Mutating a minibinder against a Fibrobacter catalase

The target was a Fibrobacter protein annotated as a catalase, possibly a single domain of it. Its site was a mostly helical surface of aromatic and aliphatic side chains, with several arginines and lysines.

Target sequence: MFHPIRHFITITKHRNEVVRLCFKAGIGFQGLFHDLSKYSPTEFIPGARYYSGKESPNNGERRDTGMSLAWMHHKGRNKHHFEFWYDYELATKKIVPMDMPDRYIKEMFCDRIAASKTYNKAGYTQRSPLEYLEKSTAREKMTENTYRKLLYLLRLLAEKGEKETLRFVRHCKVLPLAEIAPSTSP

Starting binder, 70 residues in three helices: MSESSESEREFKILKFLLEQFAEEFGEDEDIEISPEEVLQFADELHDRFGADARRKAKALRIVVRIVARQ

Predicted complex (target, then binder):
Amino acid sequence: MFHPIRHFITITKHRNEVVRLCFKAGIGFQGLFHDLSKYSPTEFIPGARYYSGKESPNNGERRDTGMSLAWMHHKGRNKHHFEFWYDYELATKKIVPMDMPDRYIKEMFCDRIAASKTYNKAGYTQRSPLEYLEKSTAREKMTENTYRKLLYLLRLLAEKGEKETLRFVRHCKVLPLAEIAPSTSP
Amino acid sequence: MSESSESEREFKILKFLLEQFAEEFGEDEDIEISPEEVLQFADELHDRFGADARRKAKALRIVVRIVARQ
């Protein structure tokens, strides 16, 4: 069933939280443009069609049609998604991940906090975004540099909380790298 | 749909979202915006929506209201 009002409210609430976090993180003007492509017909119509309130509408679109054209459109227009940062590697002749600039890692960090709050609701804790990253396959899909920078911020969030972490991010010129075991993926 | 028509829709959505943000979070003391950030936003608005001074002024007024409440 088509749910345009519920979808609109959901994506707008999410975006507003991201913008709030971005201002505190020192990238507020960048955050004001966050997710505007979700309001285009290409992304909004499938979003409303497959809206469930329980998961991303992109999953419903994938089950119904075999892929999410809305997601493909979205990742190609939103640099805060690591999936945007893929390019041809001459040495291997493969499409591989590239390093994200720090300002977009900061936006991705804010986006993941907001998404975690939406998903976990009352169950959200300052550890929730870290726990999600650790259960995911994201390490295999990012460069070591990008993953370690994101992991550093999510660990700091888990340890110090939102206020202190955003203050750190605001004043940080070069994001530090978390210590991890070496990756086994390209 | 033309690029100009899509640009107009995008701006209307941005303006609406900025107004909602200003209303909900305009008095949040933890939000800090520098004058430099406002100028960078003005440049981005120009790059994204062209030289339409009316649109730019409307969006900037909303951002300035957020800053002024700090």

All structures and binding outcomes here were computed predictions, with no experimental measurements behind them. Each trial was compared with the parent, the best design up to that point, and its mutations were carried forward only where stated.

Trial 1 was p.Phe21Glu/p.Asp28Glu/p.Asp30Tyr. Binder Phe21, on helix 1, lay against target Val19, Arg20 and Phe23. In the binder's loop, Asp28 grazed target Arg20 and Lys24, and Asp30 formed a salt bridge with that lysine. Probably, going by the prediction, these mutations left the binder holding the target less tightly. No reliable pose emerged. Putting a charge on a hydrophobic patch may have hurt, though the three effects could not be separated.

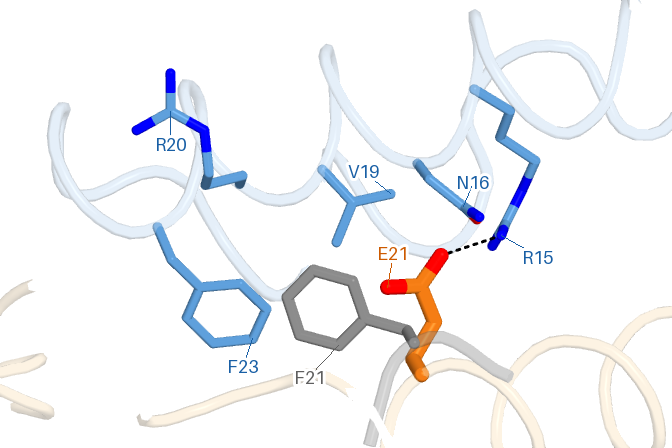
The p.Phe21Glu site, with the old side chain gray, the new one orange, and target residues including Val19, Arg20 and Phe23 blue. Each close-up shows one of several predicted models, with close polar atoms joined by dashes; the discussion ignores those that don't recur across predictions.

Trial 2, p.Ile13Tyr, changed a helix 1 residue resting on target Tyr39. Carrying it, the binder was expected to attach less firmly. The variant could not be placed with confidence; perhaps the ring was too bulky for the space isoleucine had filled.

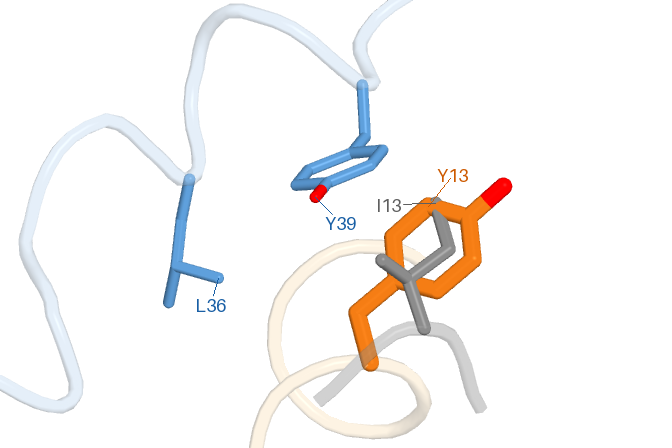
Binder p.Ile13Tyr beside target Leu36 and Tyr39.

Trial 3, p.Gln40Leu, altered a helix 2 residue with no lasting target contact. The change left predicted affinity about the same. Leucine also stayed off the target, which likely explained the result. Elsewhere, binder Glu32 settled against target Arg170, and binder Phe21 left target Arg20.

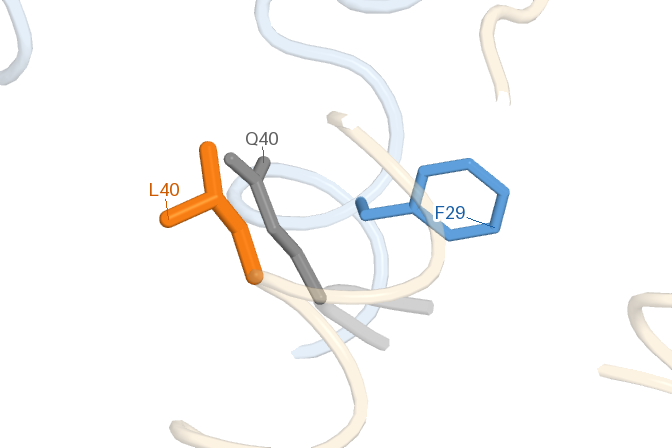
Binder p.Gln40Leu with target Phe29.

Trial 4, p.Asp30Glu, lengthened the loop residue that leaned on target Lys24 and paired with its charge. Benchmarked against the parent, the variant ranked about equally for predicted binding. Glutamate lost the packing but kept the salt bridge, suggesting that either acid served.

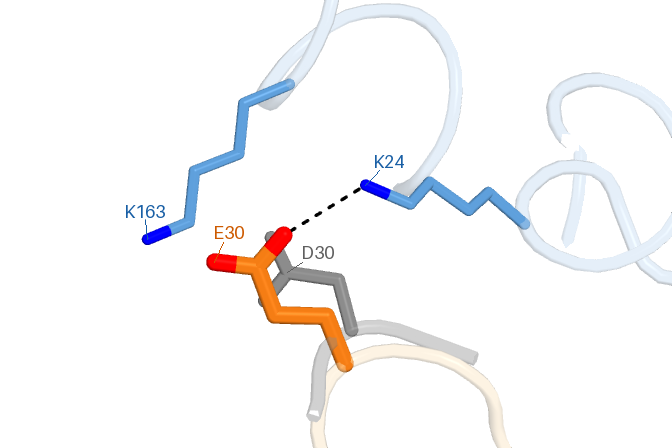
Binder p.Asp30Glu with target Lys24 and Lys163.

Trial 5, p.Gln40Val, returned to the glutamine that had no steady partner on the target. As I read the prediction, it was a non-event for binding. Valine found no partner either, and although binder Glu32 again settled against target Arg170, position 40 seemed to lie outside the interface.

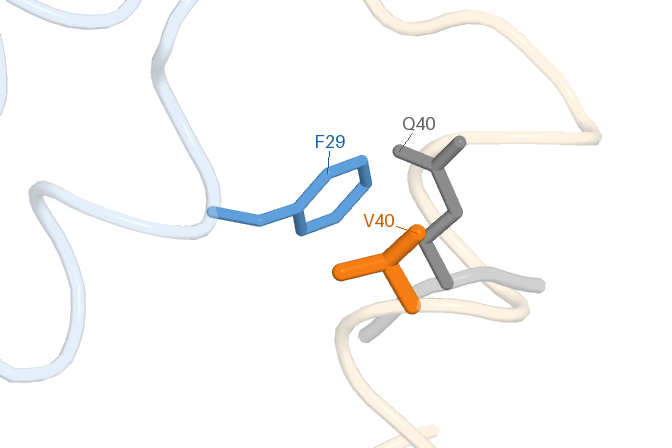
Binder p.Gln40Val with target Phe29.

Trial 6 was p.Arg9Gln/p.Phe16Trp/p.Asp28Lys. Binder Arg9 touched target Pro41, binder Phe16 met target Phe8, and binder Asp28 brushed target Arg20 and Lys24. The set probably loosened binding, according to the prediction. No dependable pose remained. A lysine near two positive target residues may have been repelled, but the larger ring or the lost arginine could also have mattered.

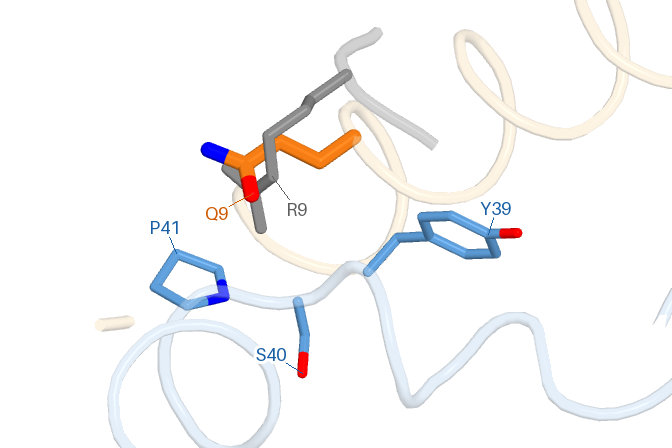
Binder p.Arg9Gln with target Tyr39, Ser40 and Pro41.

Trial 7, p.Phe49Tyr, added a hydroxyl to a helix 2 ring that only just reached target Phe33. With it, the binder was predicted to attach more firmly, and this variant became the parent. Tyrosine lightly brushed target Phe33 and Leu36, while binder Glu10 gained contact with that leucine. Helix 1 may have seated better, though such small changes explained little.

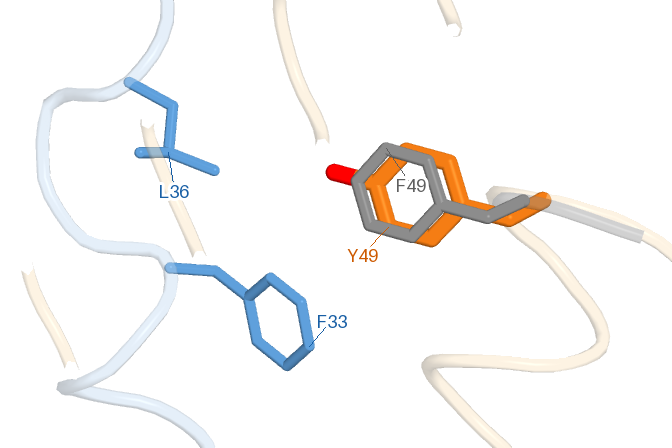
Binder p.Phe49Tyr near target Phe33 and Leu36.

Trial 8 was p.Glu10Gln/p.Glu24Asp/p.Ile31Lys. Binder Glu10 rested on target Leu36, binder Glu24 grazed target Asn16, and binder Ile31, in the loop, lay against target Phe23. Together the changes sharply decreased computed affinity. The binder had no trustworthy placement. A charged lysine against the aromatic ring was a plausible cause, but it was not tested alone.

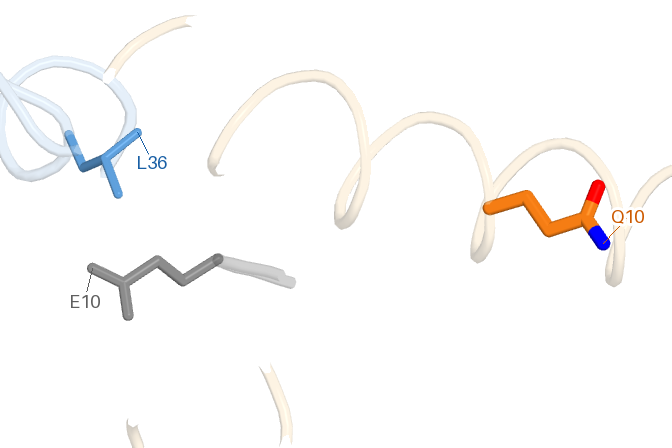
Binder p.Glu10Gln near target Leu36, with the variant laid onto the earlier design's pose.

Trial 9, p.Phe21Leu, replaced the ring lying across target Val19, Arg20 and Phe23. Set against the parent, the variant ranked higher for predicted binding and took its place. Leucine contacted target Asn16 and Val19, and binder Phe25 now reached target Phe23, although binder Asp30 lost its salt bridge to target Lys24. A smaller hydrophobic side chain apparently kept the valine covered while making room for its neighbour.

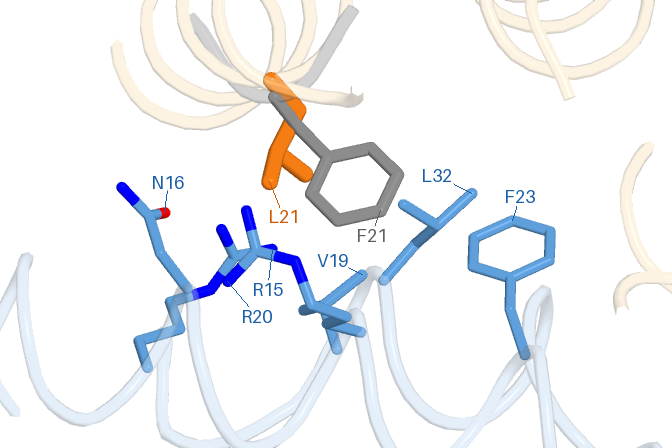
Binder p.Phe21Leu among target Asn16, Val19, Arg20 and Phe23.

Trial 10, p.Ile31Val, trimmed one carbon from the loop residue touching target Phe23. I read the prediction as a large loss for binding. No convincing pose was found, so contacts could not explain it. In this parent, the loop may have depended on isoleucine's extra reach.

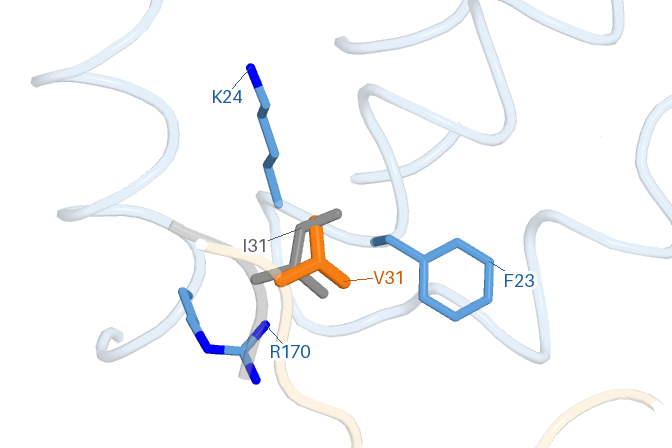
Binder p.Ile31Val with target Phe23, Lys24 and Arg170.

Trial 11 was p.Leu17Thr/p.Ile31Val/p.Ala59Arg. Binder Leu17, on helix 1, lay against target Arg15 and Tyr39, binder Ile31 met target Phe23, and binder Ala59, on helix 3, had no stable target contact. Probably, by the prediction, the trio left the binder holding on more tightly, and all three were carried forward.

Binder Thr17 hydrogen-bonded to target Arg15 and nestled against it, Val19 and Leu32. Binder Val31 still met target Phe23, and binder Arg59 stayed clear. Helix 1 contacts shifted: binder Ile13, Leu14 and Glu24 gained target Leu36, Leu32 and Arg20 respectively, while binder Leu14, Phe16 and Leu21 lost target Leu36, Phe8 and Asn16. Threonine's hydroxyl and methyl plausibly suited a partly polar spot, but no single mutation could be credited. The cost of valine at 31 evidently depended on its surroundings.

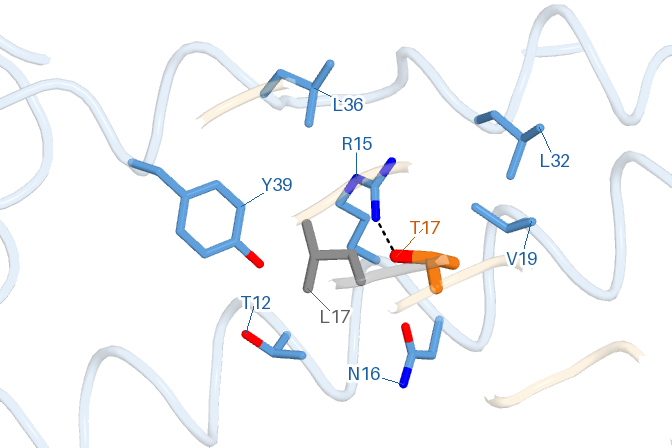
Binder p.Leu17Thr among target Arg15, Val19, Leu32 and Tyr39.

Trial 12, p.Phe25Leu, changed a helix 1 ring touching target Arg20 and Phe23. Carrying it, the binder was expected to attach far more firmly, and it became the parent. Leucine kept only the Phe23 contact. Binder Leu14, Leu21 and Asp30 gained packing with target Leu36, Arg20 and Lys24 respectively, while binder Thr17, Glu24 and Glu37 lost it with target Leu32, Arg20 and Phe29. The smaller hydrophobic residue may have let helix and loop fit better around the target's ring.

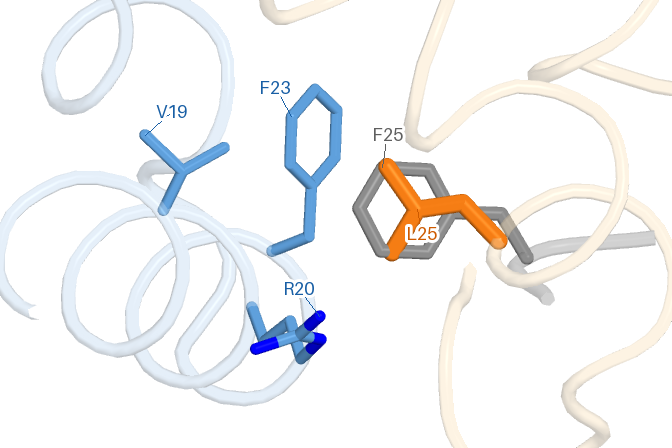
Binder p.Phe25Leu with target Val19, Arg20 and Phe23.

Trial 13, p.Val67Trp, enlarged a helix 3 residue that also touched target Phe23. The change decreased predicted affinity. Tryptophan kept that contact, but binder Leu18, Asp30 and Val64 came away from target Phe23, Lys24 and Phe29 respectively. Its bulk likely wedged the surfaces apart.

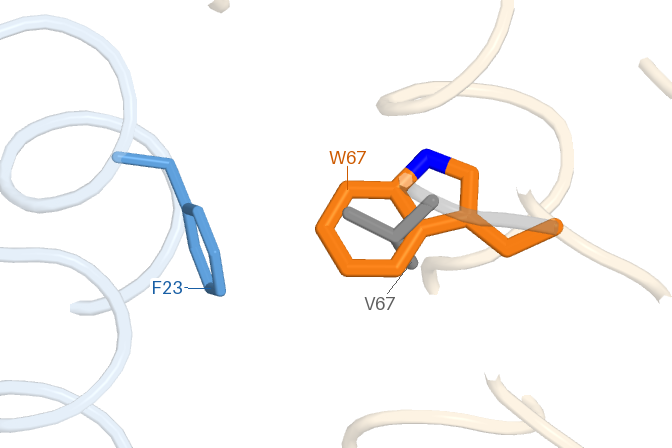
Binder p.Val67Trp beside target Phe23, with the old binder laid onto the new pose.

Trial 14, p.Ile33Thr, altered a loop residue spanning target Phe23 and Phe29. Compared with the parent, it ranked about equally for modelled binding. Threonine held only the latter ring, and binder Leu18 also lost target Phe23. The remaining hydrophobic contacts were presumably enough.

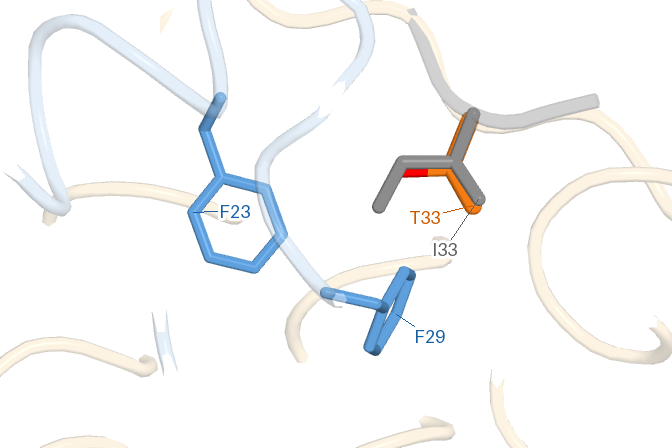
Binder p.Ile33Thr with target Phe23 and Phe29.

Trial 15, p.Leu25Asn, put an amide where leucine met target Phe23. As I saw it, the computed result was a large loss for binding. Asparagine made no lasting contact. Binder Thr17 shifted its packing from target Arg15 to Leu32, binder Leu21 moved from target Val19 to Phe23, and binder Leu14 lost target Leu36. Position 25 therefore seemed to need a nonpolar surface as well as modest size.

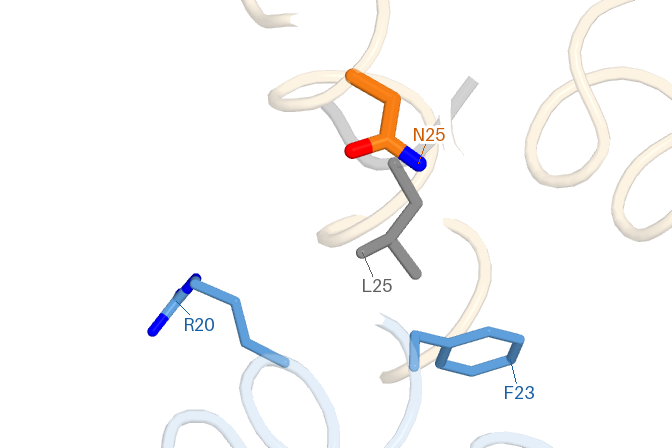
Binder p.Leu25Asn with target Arg20 and Phe23.

Trial 16, p.Ile33Val, shortened the isoleucine touching target Phe23 and Phe29. The prediction suggested that it left binding about as tight. Valine reached both rings, so the extra carbon appeared dispensable.

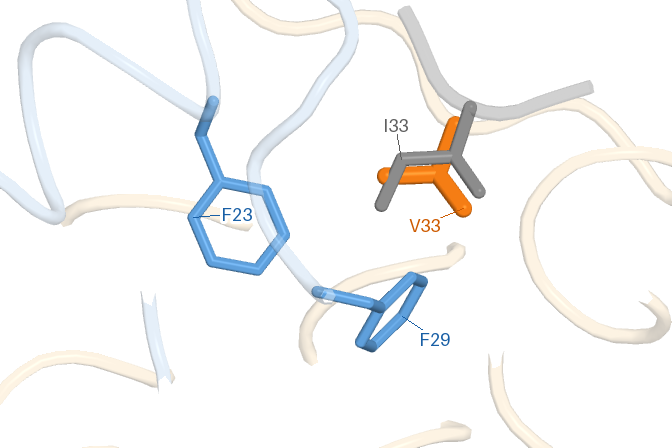
Binder p.Ile33Val with target Phe23 and Phe29.

Trial 17, p.Glu3Pro, changed a residue near the binder's N terminus with no steady hold on the target. Carrying it, the binder was expected to attach about as firmly. Proline likewise made no contact, and was probably too distant to matter.

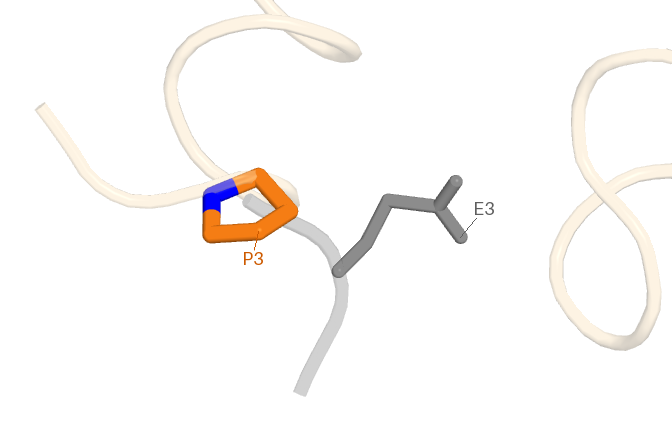
Binder p.Glu3Pro, with the old binder laid onto the new pose and no target residue close enough to draw.

Trial 18, p.Glu37Gln, neutralized a helix 2 residue lying against target Gly26. The change did not appreciably alter predicted affinity. Glutamine hydrogen-bonded to that glycine's backbone and touched target Phe29, while binder Asp30 lost its packing with target Lys24. The gains and the loss may have cancelled.

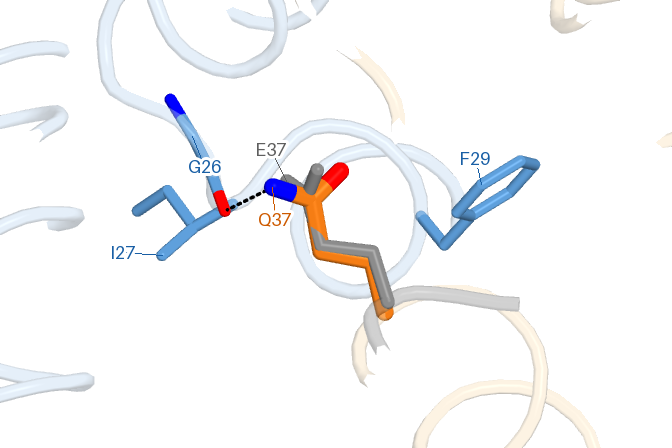
Binder p.Glu37Gln with target Gly26, Ile27 and Phe29.

The best design came from trial 12 and carried p.Leu17Thr/p.Phe21Leu/p.Phe25Leu/p.Ile31Val/p.Phe49Tyr/p.Ala59Arg. It ranked far above the start for predicted binding, with a confidently modelled interface.

Final sequence: MSESSESEREFKILKFTLEQLAEELGEDEDVEISPEEVLQFADELHDRYGADARRKAKRLRIVVRIVARQ

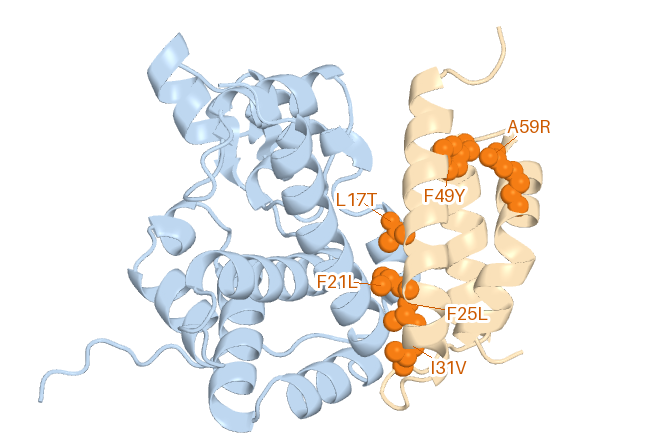
The whole final complex, with the target pale blue, the binder pale orange, and side chains differing from the start as orange spheres.

Overall, the predictions favored aliphatic side chains around target Phe23, supplied by binder Leu18, Leu25, Val31, Ile33 and Val67, with binder Leu21 covering target Val19. Leucine outranked phenylalanine at 21 and especially at 25. Binder Ile13, Leu14, Val38, Phe41, Leu45 and Val64 covered the adjoining hydrophobic patch of target Phe29, Leu32, Phe33 and Leu36, and tyrosine was preferred at binder position 49 on its edge. The favored design also met the target's basic residues with polar partners: binder Thr17 for target Arg15, and binder Glu24, Asp28, Asp30 and Glu32 for target Arg20, Lys24, Lys163 and Arg170 respectively.

The predictions disfavored large aromatics at binder positions 13 and 67 and a polar amide at 25. Charges at 21 and 31 and charge reversal at 28 looked unfavorable too, though only tested in combinations. Valine at 31 was accepted only alongside Thr17 and Arg59, whereas the single substitutions tried at 3, 30, 33, 37 and 40 made little predicted difference.